An arginine stands on one of the target's strands amid exposed phenylalanines and leucines, a positive charge in an otherwise greasy patch. The target is a peptidase S26 domain-containing protein from Actinomycetota, possibly just one domain of it, and the binder is an antibody Fv.

Target sequence: MFGFSTVVVSGNSMSPAYNQGDFLLIRSLSGQRHTFSIGQVYLVQDPNREGVKLLKRLKESRMEHGIIRYWVEGDSKESNDSRSWGWLEGDKFVGKVLLRYRKG

Starting design: VH: QVQLVQSGAEVKKPGSSVKVSCKASGGTFNNYFIHWVRQAPGQGLEWMGIIHIKYGGAYYNQRFKGRVTITADESTSTAYMELSSLRSEDTAVYYCARFGPGPRAVSALDVWGQGTLVTVSS VL: DIVMTQTPLSLSVTPGQPASISCRSSQSLVESDDASDLHWYLQKPGQSPQLLIYEGSNRFSGVPDRFSGSGSGTDFTLKISRVEAEDVGVYYCMQLDESPFTFGQGTKLEIK

The two are predicted to dock like this:
């Protein structure tokens, strides 16, 4: 299931690729995922805070016990991401960043 | 229903500029993005860029960097594409198109303008 | 940039016979809930492109059921079960998975 949405970047976890105030076009994702691209930036559901969505870069995937798991990081060292959450499942990926159409 | 109506055909000399308009009318506007696509005679389709009519700001295919400017006027629901330093290779039909409304319904370019022929000749 | 490659580039078909057009992407397109970000257009002679199939396999409103789309990952197919005279034109696939958005080179369908 696809769609489009927009977000305005809040915070600096993805600096310098995306900076606070940037307007992004997002390909909305729902349901099961078959592939995600290493190095691309996604909108992910915070595993600890319901309804909170964060921009993170997909760094690695691996197969564990028949389930694909994903490791995501913000580009900033201070990002709250897999470095503290651990691995995520694909159902946490809710959007793919396609482009920035307005700089903050 | 939603329609995209473009400005009329133009004949231009090399080195000049052209500005094509695309006005959205009818229906309910649920999507503010307008895309620009061109097609040289006998050739395929080439995506040029995108703009958000409400918030402004554009993203360009790098193949046109420095020569294309996409703008919009929210009050008239009109997008504009300006191509500068025209060459004979820029002779093409220029289309505007929009994303379809809502998730699952259509997330593709479902409404296209009628096209604007720009002929670049001396 | 994602390169979309169509085959064949030209197709001549006897009315009532099936037709099949292939589209291959240079990298895997993302899938969501069994949908791919791959879309098919028909440009009839002298007209603007019109949407036929969106998200891999969904027929757009008003498109006859003789048109169907399938495929995933890098390989996609448009099929016409029985070609009619009104199907003449150029067929394009398009990806919306990654900017810049790109089209295949087109497949011209003619009636034999």
């Amino acid at each position: 299931m696809f769609g489009f949405s927009t977000v305005v970047v809040s915070g600096n976890s993805m600096s310098p690729a995306y900076n606070q105030g940037d307007f992004l076009l997002i390909r909305s994702l729902s349901g099961q995922r078959h592939t995600f691209s290493i190095g691309q930036v996604y909108l992910v559901q915070d595993p600890n805070r319901e309804g909170v969505k964060l921009l993170k870069r997909l760094k690695e995937s691996r197969m564990e016990h028949g389930i694909i798991r994903y490791w995501v990081e913000g580009d900033s060292k201070e990002s709250n991401d897999s470095r503290s959450w651990g691995w995520l499942e694909g159902d946490k990926f809710v959007g793919k960043v396609l482009l920035r159409y307005r700089k903050g | 229903q939603v329609q995209l109506v473009q400005s009329g055909a133009e004949v231009k000399k090399p080195g000049s500029s052209v500005k094509v308009s695309c006005k959205a009318s009818g229906g309910t506007f649920n999507n503010y993005f307008i895309h620009w696509v061109r097609q040289a005679p006998g050739q395929g389709l080439e995506w040029m860029g995108i703009i958000h009519i409400k918030y402004g700001g554009a993203y360009y295919n790098q193949r046109f960097k420095g020569r294309v400017t996409i703008t919009a006027d929210e009050s008239t629901s009109t997008a504009y594409m300006e191509l500068s330093s025209l060459r004979s290779e820029d002779t093409a039909v220029y289309y505007c198109a929009r994303f379809g409304p809502g998730p699952r319904a259509v997330s593709a370019l479902d409404v296209w303008g009628q096209g604007t022929l720009v002929t670049v000749s001396s | 940039d994602i390169v979309m490659t169509q085959t064949p580039l030209s197709l001549s078909v006897t009315p009532g016979q099936p037709a099949s057009i292939s589209c291959r992407s240079s990298q895997s397109l993302v899938e969501s809930d069994d949908a791919s970000d791959l879309h098919w257009y028909l440009q009839k002679p002298g007209q603007s492109p019109q949407l036929l199939i969106y998200e891999g396999s969904n027929r757009f409103s008003g498109v006859p059921d003789r048109f169907s789309g399938s495929g995933s990952g890098t390989d996609f197919t448009l099929k016409i079960s029985r070609v009619e005279a009104e199907d003449v034109g150029v067929y394009y696939c398009m990806q919306l998975d990654e900017s810049p958005f790109t089209f295949g080179q087109g497949t011209k369908l003619e009636i034999k």

Every structure and outcome here reflects how a predictive model sees the interface, and none is a laboratory measurement. Residues are numbered sequentially along each chain, without an antibody numbering scheme. Each variant is made from the template, meaning the best design so far, and compared with it.

## Heavy-chain G57S

Heavy-chain Gly57, in CDR-H2, grazes target Tyr101 and Arg102. With serine in its place, the variant ranks worse. Ser57 packs against both residues, but the backbone hydrogen bonds from heavy-chain Tyr55 to target Arg102 and from heavy-chain Ala58 to target Tyr101 disappear. Even a small side chain may keep this loop from lying properly along the target's strand.

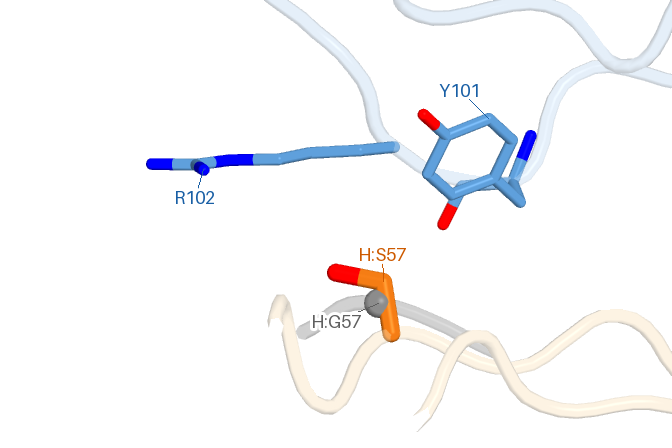
Heavy-chain G57S beside target Tyr101 and Arg102, with the old side chain gray, the new one orange and target residues blue. These views use one predicted model apiece and draw its polar contacts as dashes; the description keeps to bonds found in a majority of the models.

## Heavy-chain Y55F + light-chain D33F

Heavy-chain Tyr55 rests on target Phe23 and bonds through its backbone to Arg102, while light-chain Asp33, in CDR-L1, lies against target Gly31. The pair is predicted to be harmless, though no gain, and is not kept. Phe55 preserves the tyrosine's contacts, suggesting the hydroxyl is dispensable, and light-chain Phe33 leans on target Arg33.

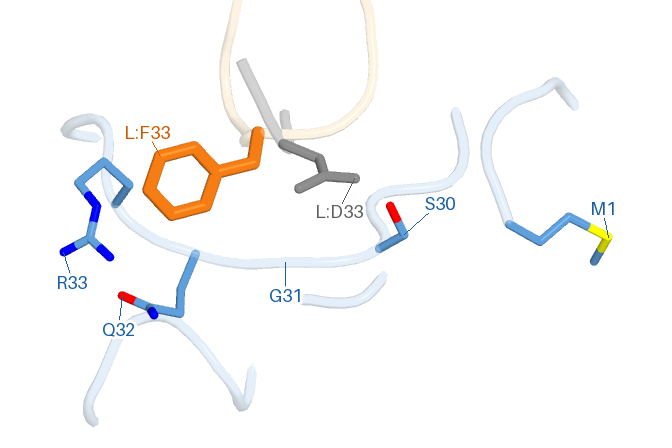
Light-chain D33F with target Gly31, Gln32 and Arg33.

## Light-chain S32D

In CDR-L1, light-chain Ser32 touches target Phe2 and Leu29 and hydrogen-bonds to the backbones of Met1 and Ser30. Computed binding holds steady with aspartate, and the template stays. Asp32 gives up target Met1 but adds bonds to Gly31 and His34, apparently an even trade.

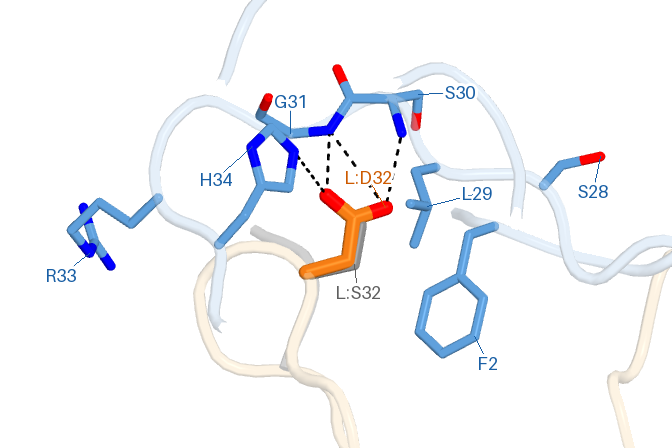
Light-chain S32D among target Phe2, Leu29, Ser30, Gly31 and His34.

## Heavy-chain Y59D

Heavy-chain Tyr59, in CDR-H2, covers target Leu99. The modelled interface deteriorates when it becomes aspartate. Asp59 still reaches the leucine, but the binder shifts and CDR-H2 rearranges its backbone bonds to the target. A short, charged side chain is probably a poor cover for a hydrophobic one.

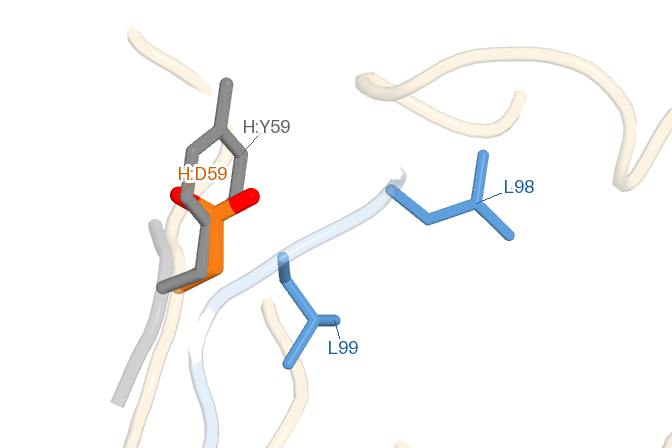
Heavy-chain Y59D near target Leu98 and Leu99, with the old binder superimposed on the new pose.

## Heavy-chain F33T + light-chain S36G

Heavy-chain Phe33, in CDR-H1, nestles against target Thr6, Leu25 and Tyr101, whereas light-chain Ser36 only brushes target Phe2. Predicted binding is far weaker. The binder can no longer be placed reliably, so there are no new contacts to interpret. Losing the well-packed ring is the likelier cause, although the glycine could also loosen CDR-L1.

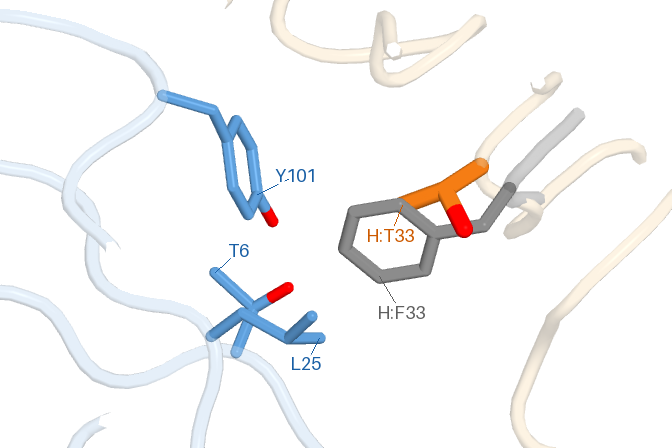
The site of heavy-chain F33T, with target Thr6, Leu25 and Tyr101.

## Heavy-chain H52R + light-chain D34N

Heavy-chain His52, in CDR-H2, sits against target Tyr101, and light-chain Asp34 has no lasting partner on the target. This variant ranks about level with the template, which is retained. Arg52 keeps the packing and hydrogen-bonds to target Thr6 and Tyr101, while Asn34 just reaches target Arg33. The new bonds may only repay the cost of immobilizing a long, charged side chain.

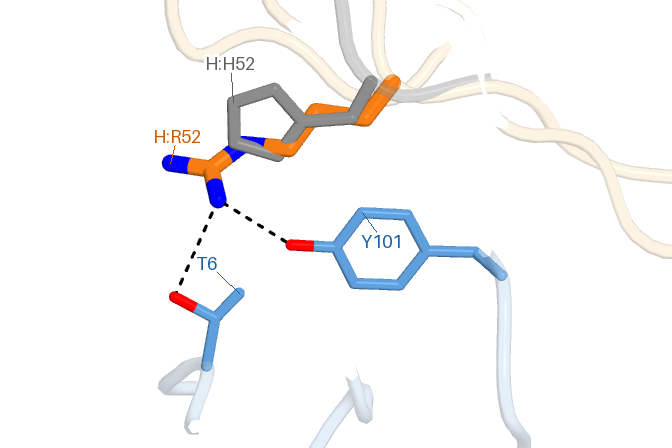
Heavy-chain H52R beside target Thr6 and Tyr101.

## Light-chain D37F

Light-chain Asp37, in CDR-L1, touches target Phe2 and forms a salt bridge with Arg27, the arginine in the greasy patch. Computed binding goes down with phenylalanine. The ring lies against Arg27 but cannot balance its charge, which probably explains the loss.

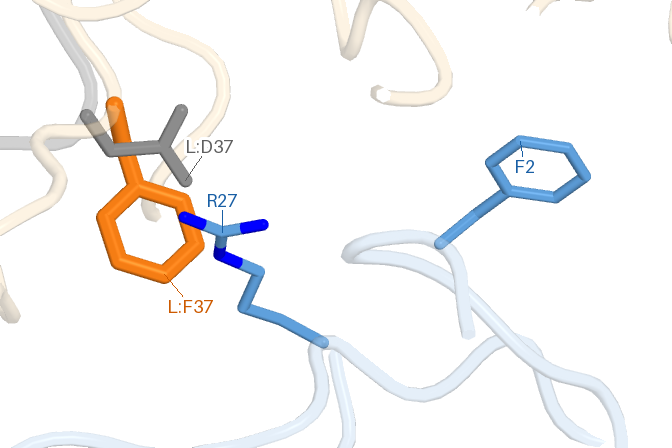
Light-chain D37F with target Phe2 and Arg27.

## Light-chain L96V + E98Y

Both positions lie in CDR-L3 and make only glancing contact, Leu96 with target Phe4, Arg27 and Leu98, and Glu98 with target Gln40 and Lys96. Predicted binding is essentially unchanged, and neither swap is kept. Val96 meets target Phe4 and Tyr98 hydrogen-bonds to target Ser37, gains perhaps offset by contacts lost at target Thr6 and Ser30.

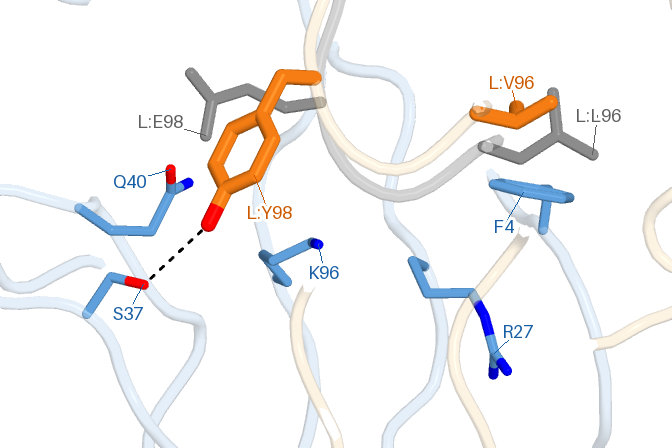
Light-chain L96V + E98Y with target Phe4, Arg27, Ser37, Gln40 and Lys96.

## Light-chain D37M + D97V

Each of these aspartates holds a salt bridge, Asp37 with target Arg27 and Asp97, in CDR-L3, with target Lys96. Together the swaps are predicted to be harmful. Met37 lies against target Phe4 and Arg27, and Val97 keeps a backbone bond to Lys96, but both bridges go. Light-chain Glu31 pairs with the lysine instead, seemingly without making up the deficit. The result agrees with D37F, though the share due to D97V is unknown.

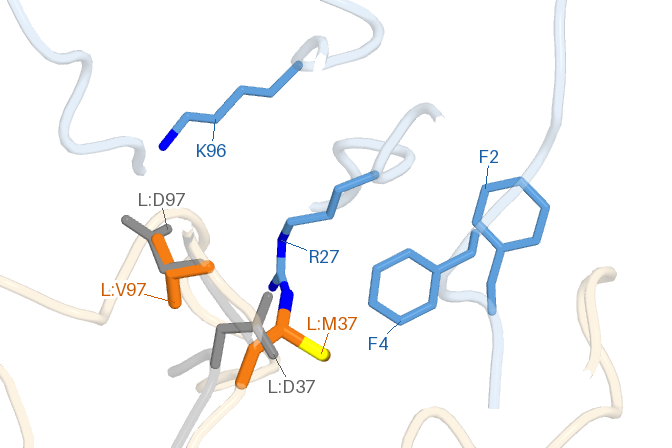
Light-chain D37M + D97V with target Phe2, Phe4, Arg27 and Lys96.

## Heavy-chain P101L + light-chain E31L

Heavy-chain Pro101, in CDR-H3, makes no consistent contact, and light-chain Glu31, in CDR-L1, skims target Phe2, Arg33, His34 and Thr35. The modelled interface improves, and both leucines enter the template.

Heavy-chain Leu101 packs against target Phe4 and Thr6, and its neighbor Gly102 gains a backbone-to-backbone bond with Phe4. Light-chain Leu31 lies along target Arg27 and bonds through its backbone to His34. Removing proline may free CDR-H3 to pair with the strand, and both leucines add nonpolar packing, but neither swap can be credited alone.

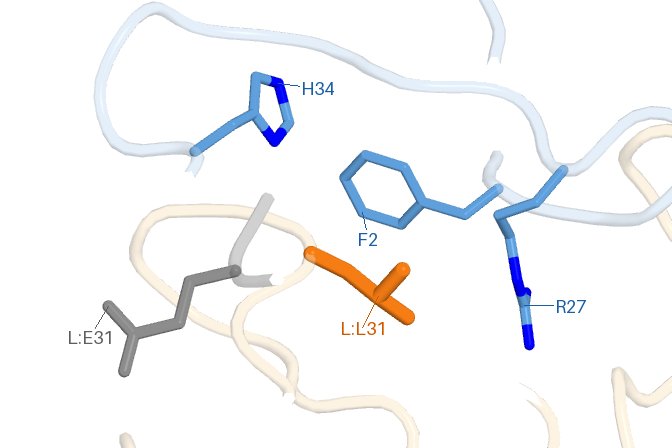
Light-chain E31L beside target Phe2, Arg27 and His34.

## Light-chain V30E

In the new template, light-chain Val30 of CDR-L1 is only loosely in touch with target Arg33, His34 and Thr35. Glutamate ranks better and is carried forward. It settles against Arg33 and His34 and hydrogen-bonds along this loop, while light-chain Asp33 gains bonds to target Gln32 and His34. A longer side chain that accepts hydrogen bonds seems to suit this polar stretch.

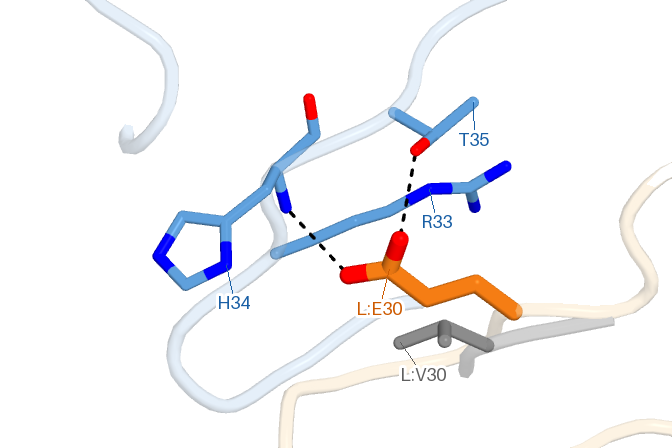
Light-chain V30E with target Arg33, His34 and Thr35.

## Heavy-chain Y59Q

Heavy-chain Tyr59, still resting on target Leu99, now becomes glutamine. Predicted binding is weaker. Gln59 keeps contact with the leucine, though light-chain Asp33 loses its backbone bond to target Gln32. Because glutamine is neutral, charge alone is unlikely to explain the earlier aspartate result, and the broad aromatic face probably matters.

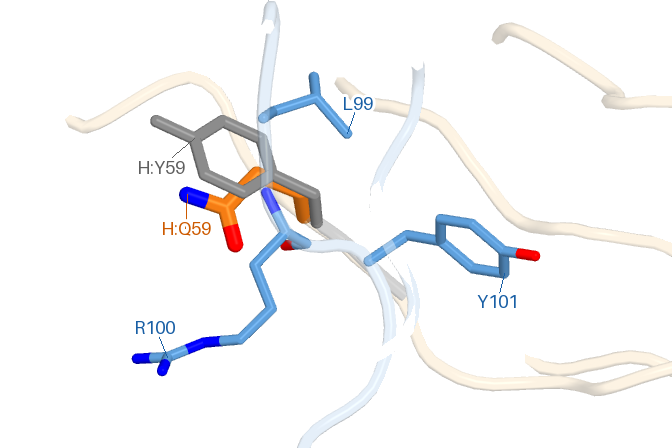
Heavy-chain Y59Q near target Leu99, Arg100 and Tyr101.

## Heavy-chain Y59R + light-chain S28A

The same tyrosine over target Leu99 is swapped along with light-chain Ser28, which lightly touches target Thr35. Computed binding goes down. Arg59 reaches the leucine, Ala28 has no stable contact, and CDR-L1 loses hydrogen bonds to target Gln32 and His34. Either swap could be responsible, but the result fits a preference for a ring at heavy-chain position 59.

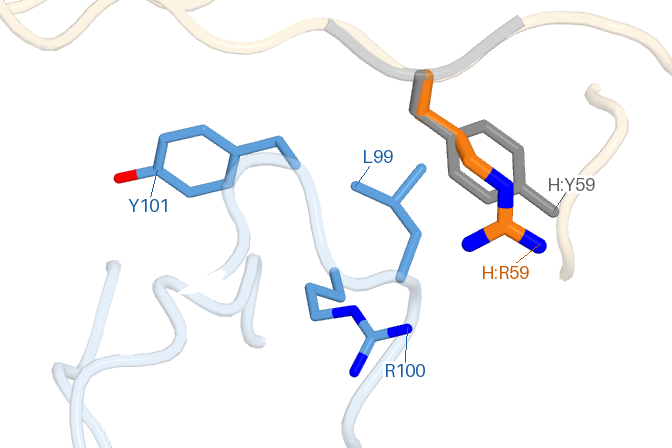
Heavy-chain Y59R near target Leu99, Arg100 and Tyr101.

## Heavy-chain H52L

Leucine replaces heavy-chain His52 against target Tyr101. The swap is predicted to be harmful. Leu52 still touches the tyrosine, while light-chain Glu30 loses part of its hold on target Arg33 and His34. Since arginine is tolerated here, the position may prefer a polar side chain with a flat end, though the local contacts do not settle this.

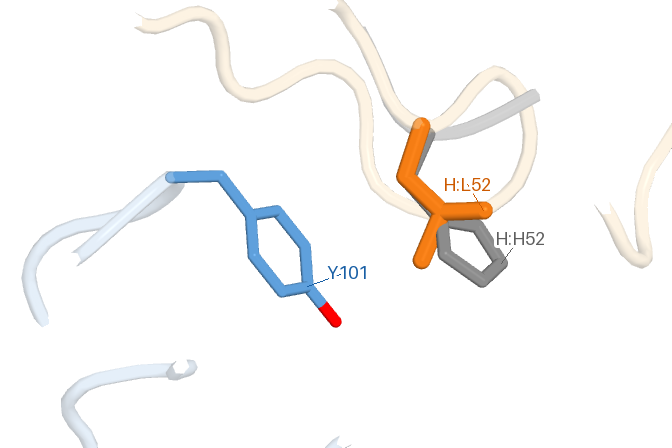
Heavy-chain H52L beside target Tyr101.

## Heavy-chain F99L

Heavy-chain Phe99, in CDR-H3, presses on target Phe4 and Leu25. With leucine, computed binding goes up, and the swap joins the template. The smaller residue keeps only Phe4, and nothing is gained elsewhere, so the contacts do not explain the improvement. Relief of crowding is one possibility.

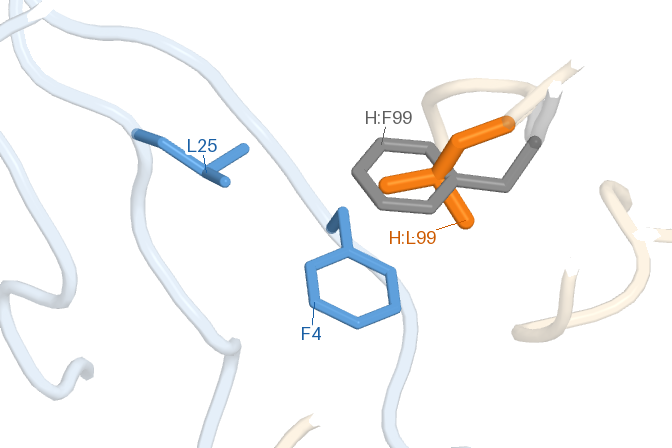
Heavy-chain F99L with target Phe4 and Leu25.

## Heavy-chain F29S + S107D

Heavy-chain Phe29, in CDR-H1, has no regular contact with the target, and Ser107, in CDR-H3, sits against target Phe4. Predicted binding is stronger, and both swaps are kept. Asp107 stays on Phe4 and adds a salt bridge to target Arg27, while Ser29 remains unengaged. The bridge is the more plausible cause, although no variant separates the swaps.

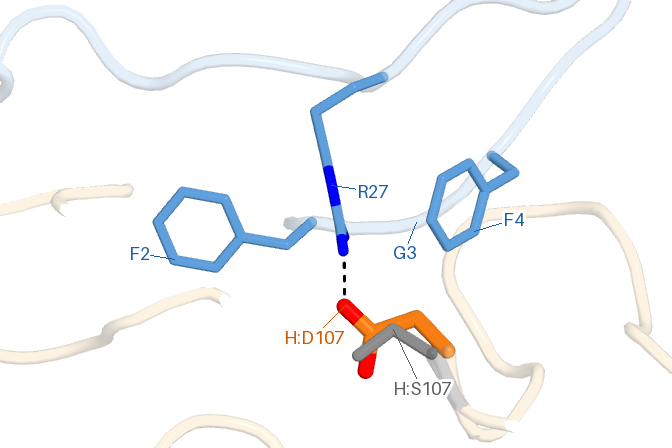
Heavy-chain S107D with target Phe2, Gly3, Phe4 and Arg27.

## The resulting design

The best design carries heavy-chain F29S + F99L + P101L + S107D and light-chain V30E + E31L. It ranks far better than the start, and its interface is predicted with confidence.

Final design: VH: QVQLVQSGAEVKKPGSSVKVSCKASGGTSNNYFIHWVRQAPGQGLEWMGIIHIKYGGAYYNQRFKGRVTITADESTSTAYMELSSLRSEDTAVYYCARLGLGPRAVDALDVWGQGTLVTVSS VL: DIVMTQTPLSLSVTPGQPASISCRSSQSLELSDDASDLHWYLQKPGQSPQLLIYEGSNRFSGVPDRFSGSGSGTDFTLKISRVEAEDVGVYYCMQLDESPFTFGQGTKLEIK

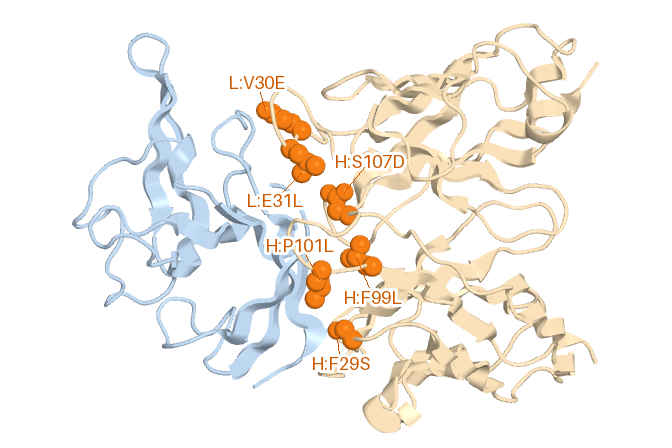
The whole final complex, with the target pale blue, the binder pale orange and side chains that differ from the start as orange spheres.

## What the target wants

The predictions favor acidic partners for the target's positive charges. Light-chain Asp37 and heavy-chain Asp107 both pair with target Arg27, and light-chain Asp97 pairs with target Lys96. The target loop from Arg33 to Thr35 favors a hydrogen-bonding partner, supplied by light-chain Glu30.

The hydrophobic surface favors nonpolar cover. Heavy-chain Phe33 lies on target Leu25 and Tyr101, and heavy-chain Tyr59 on target Leu99. Leucines at heavy-chain positions 99 and 101 meet target Phe4, and light-chain Leu31 meets target Phe2. Larger is not always better, since leucine outranks phenylalanine at heavy-chain position 99. Backbone pairing completes the interface, joining heavy-chain Ala58 to target Tyr101 and heavy-chain Gly102 to target Phe4.

In the heavy chain, the predictions argue against serine in place of Gly57, leucine in place of His52, polar nonaromatic replacements for Tyr59 and, probably, loss of the Phe33 ring. In the light chain, they disfavor trading the Asp37 salt bridge for hydrophobic bulk.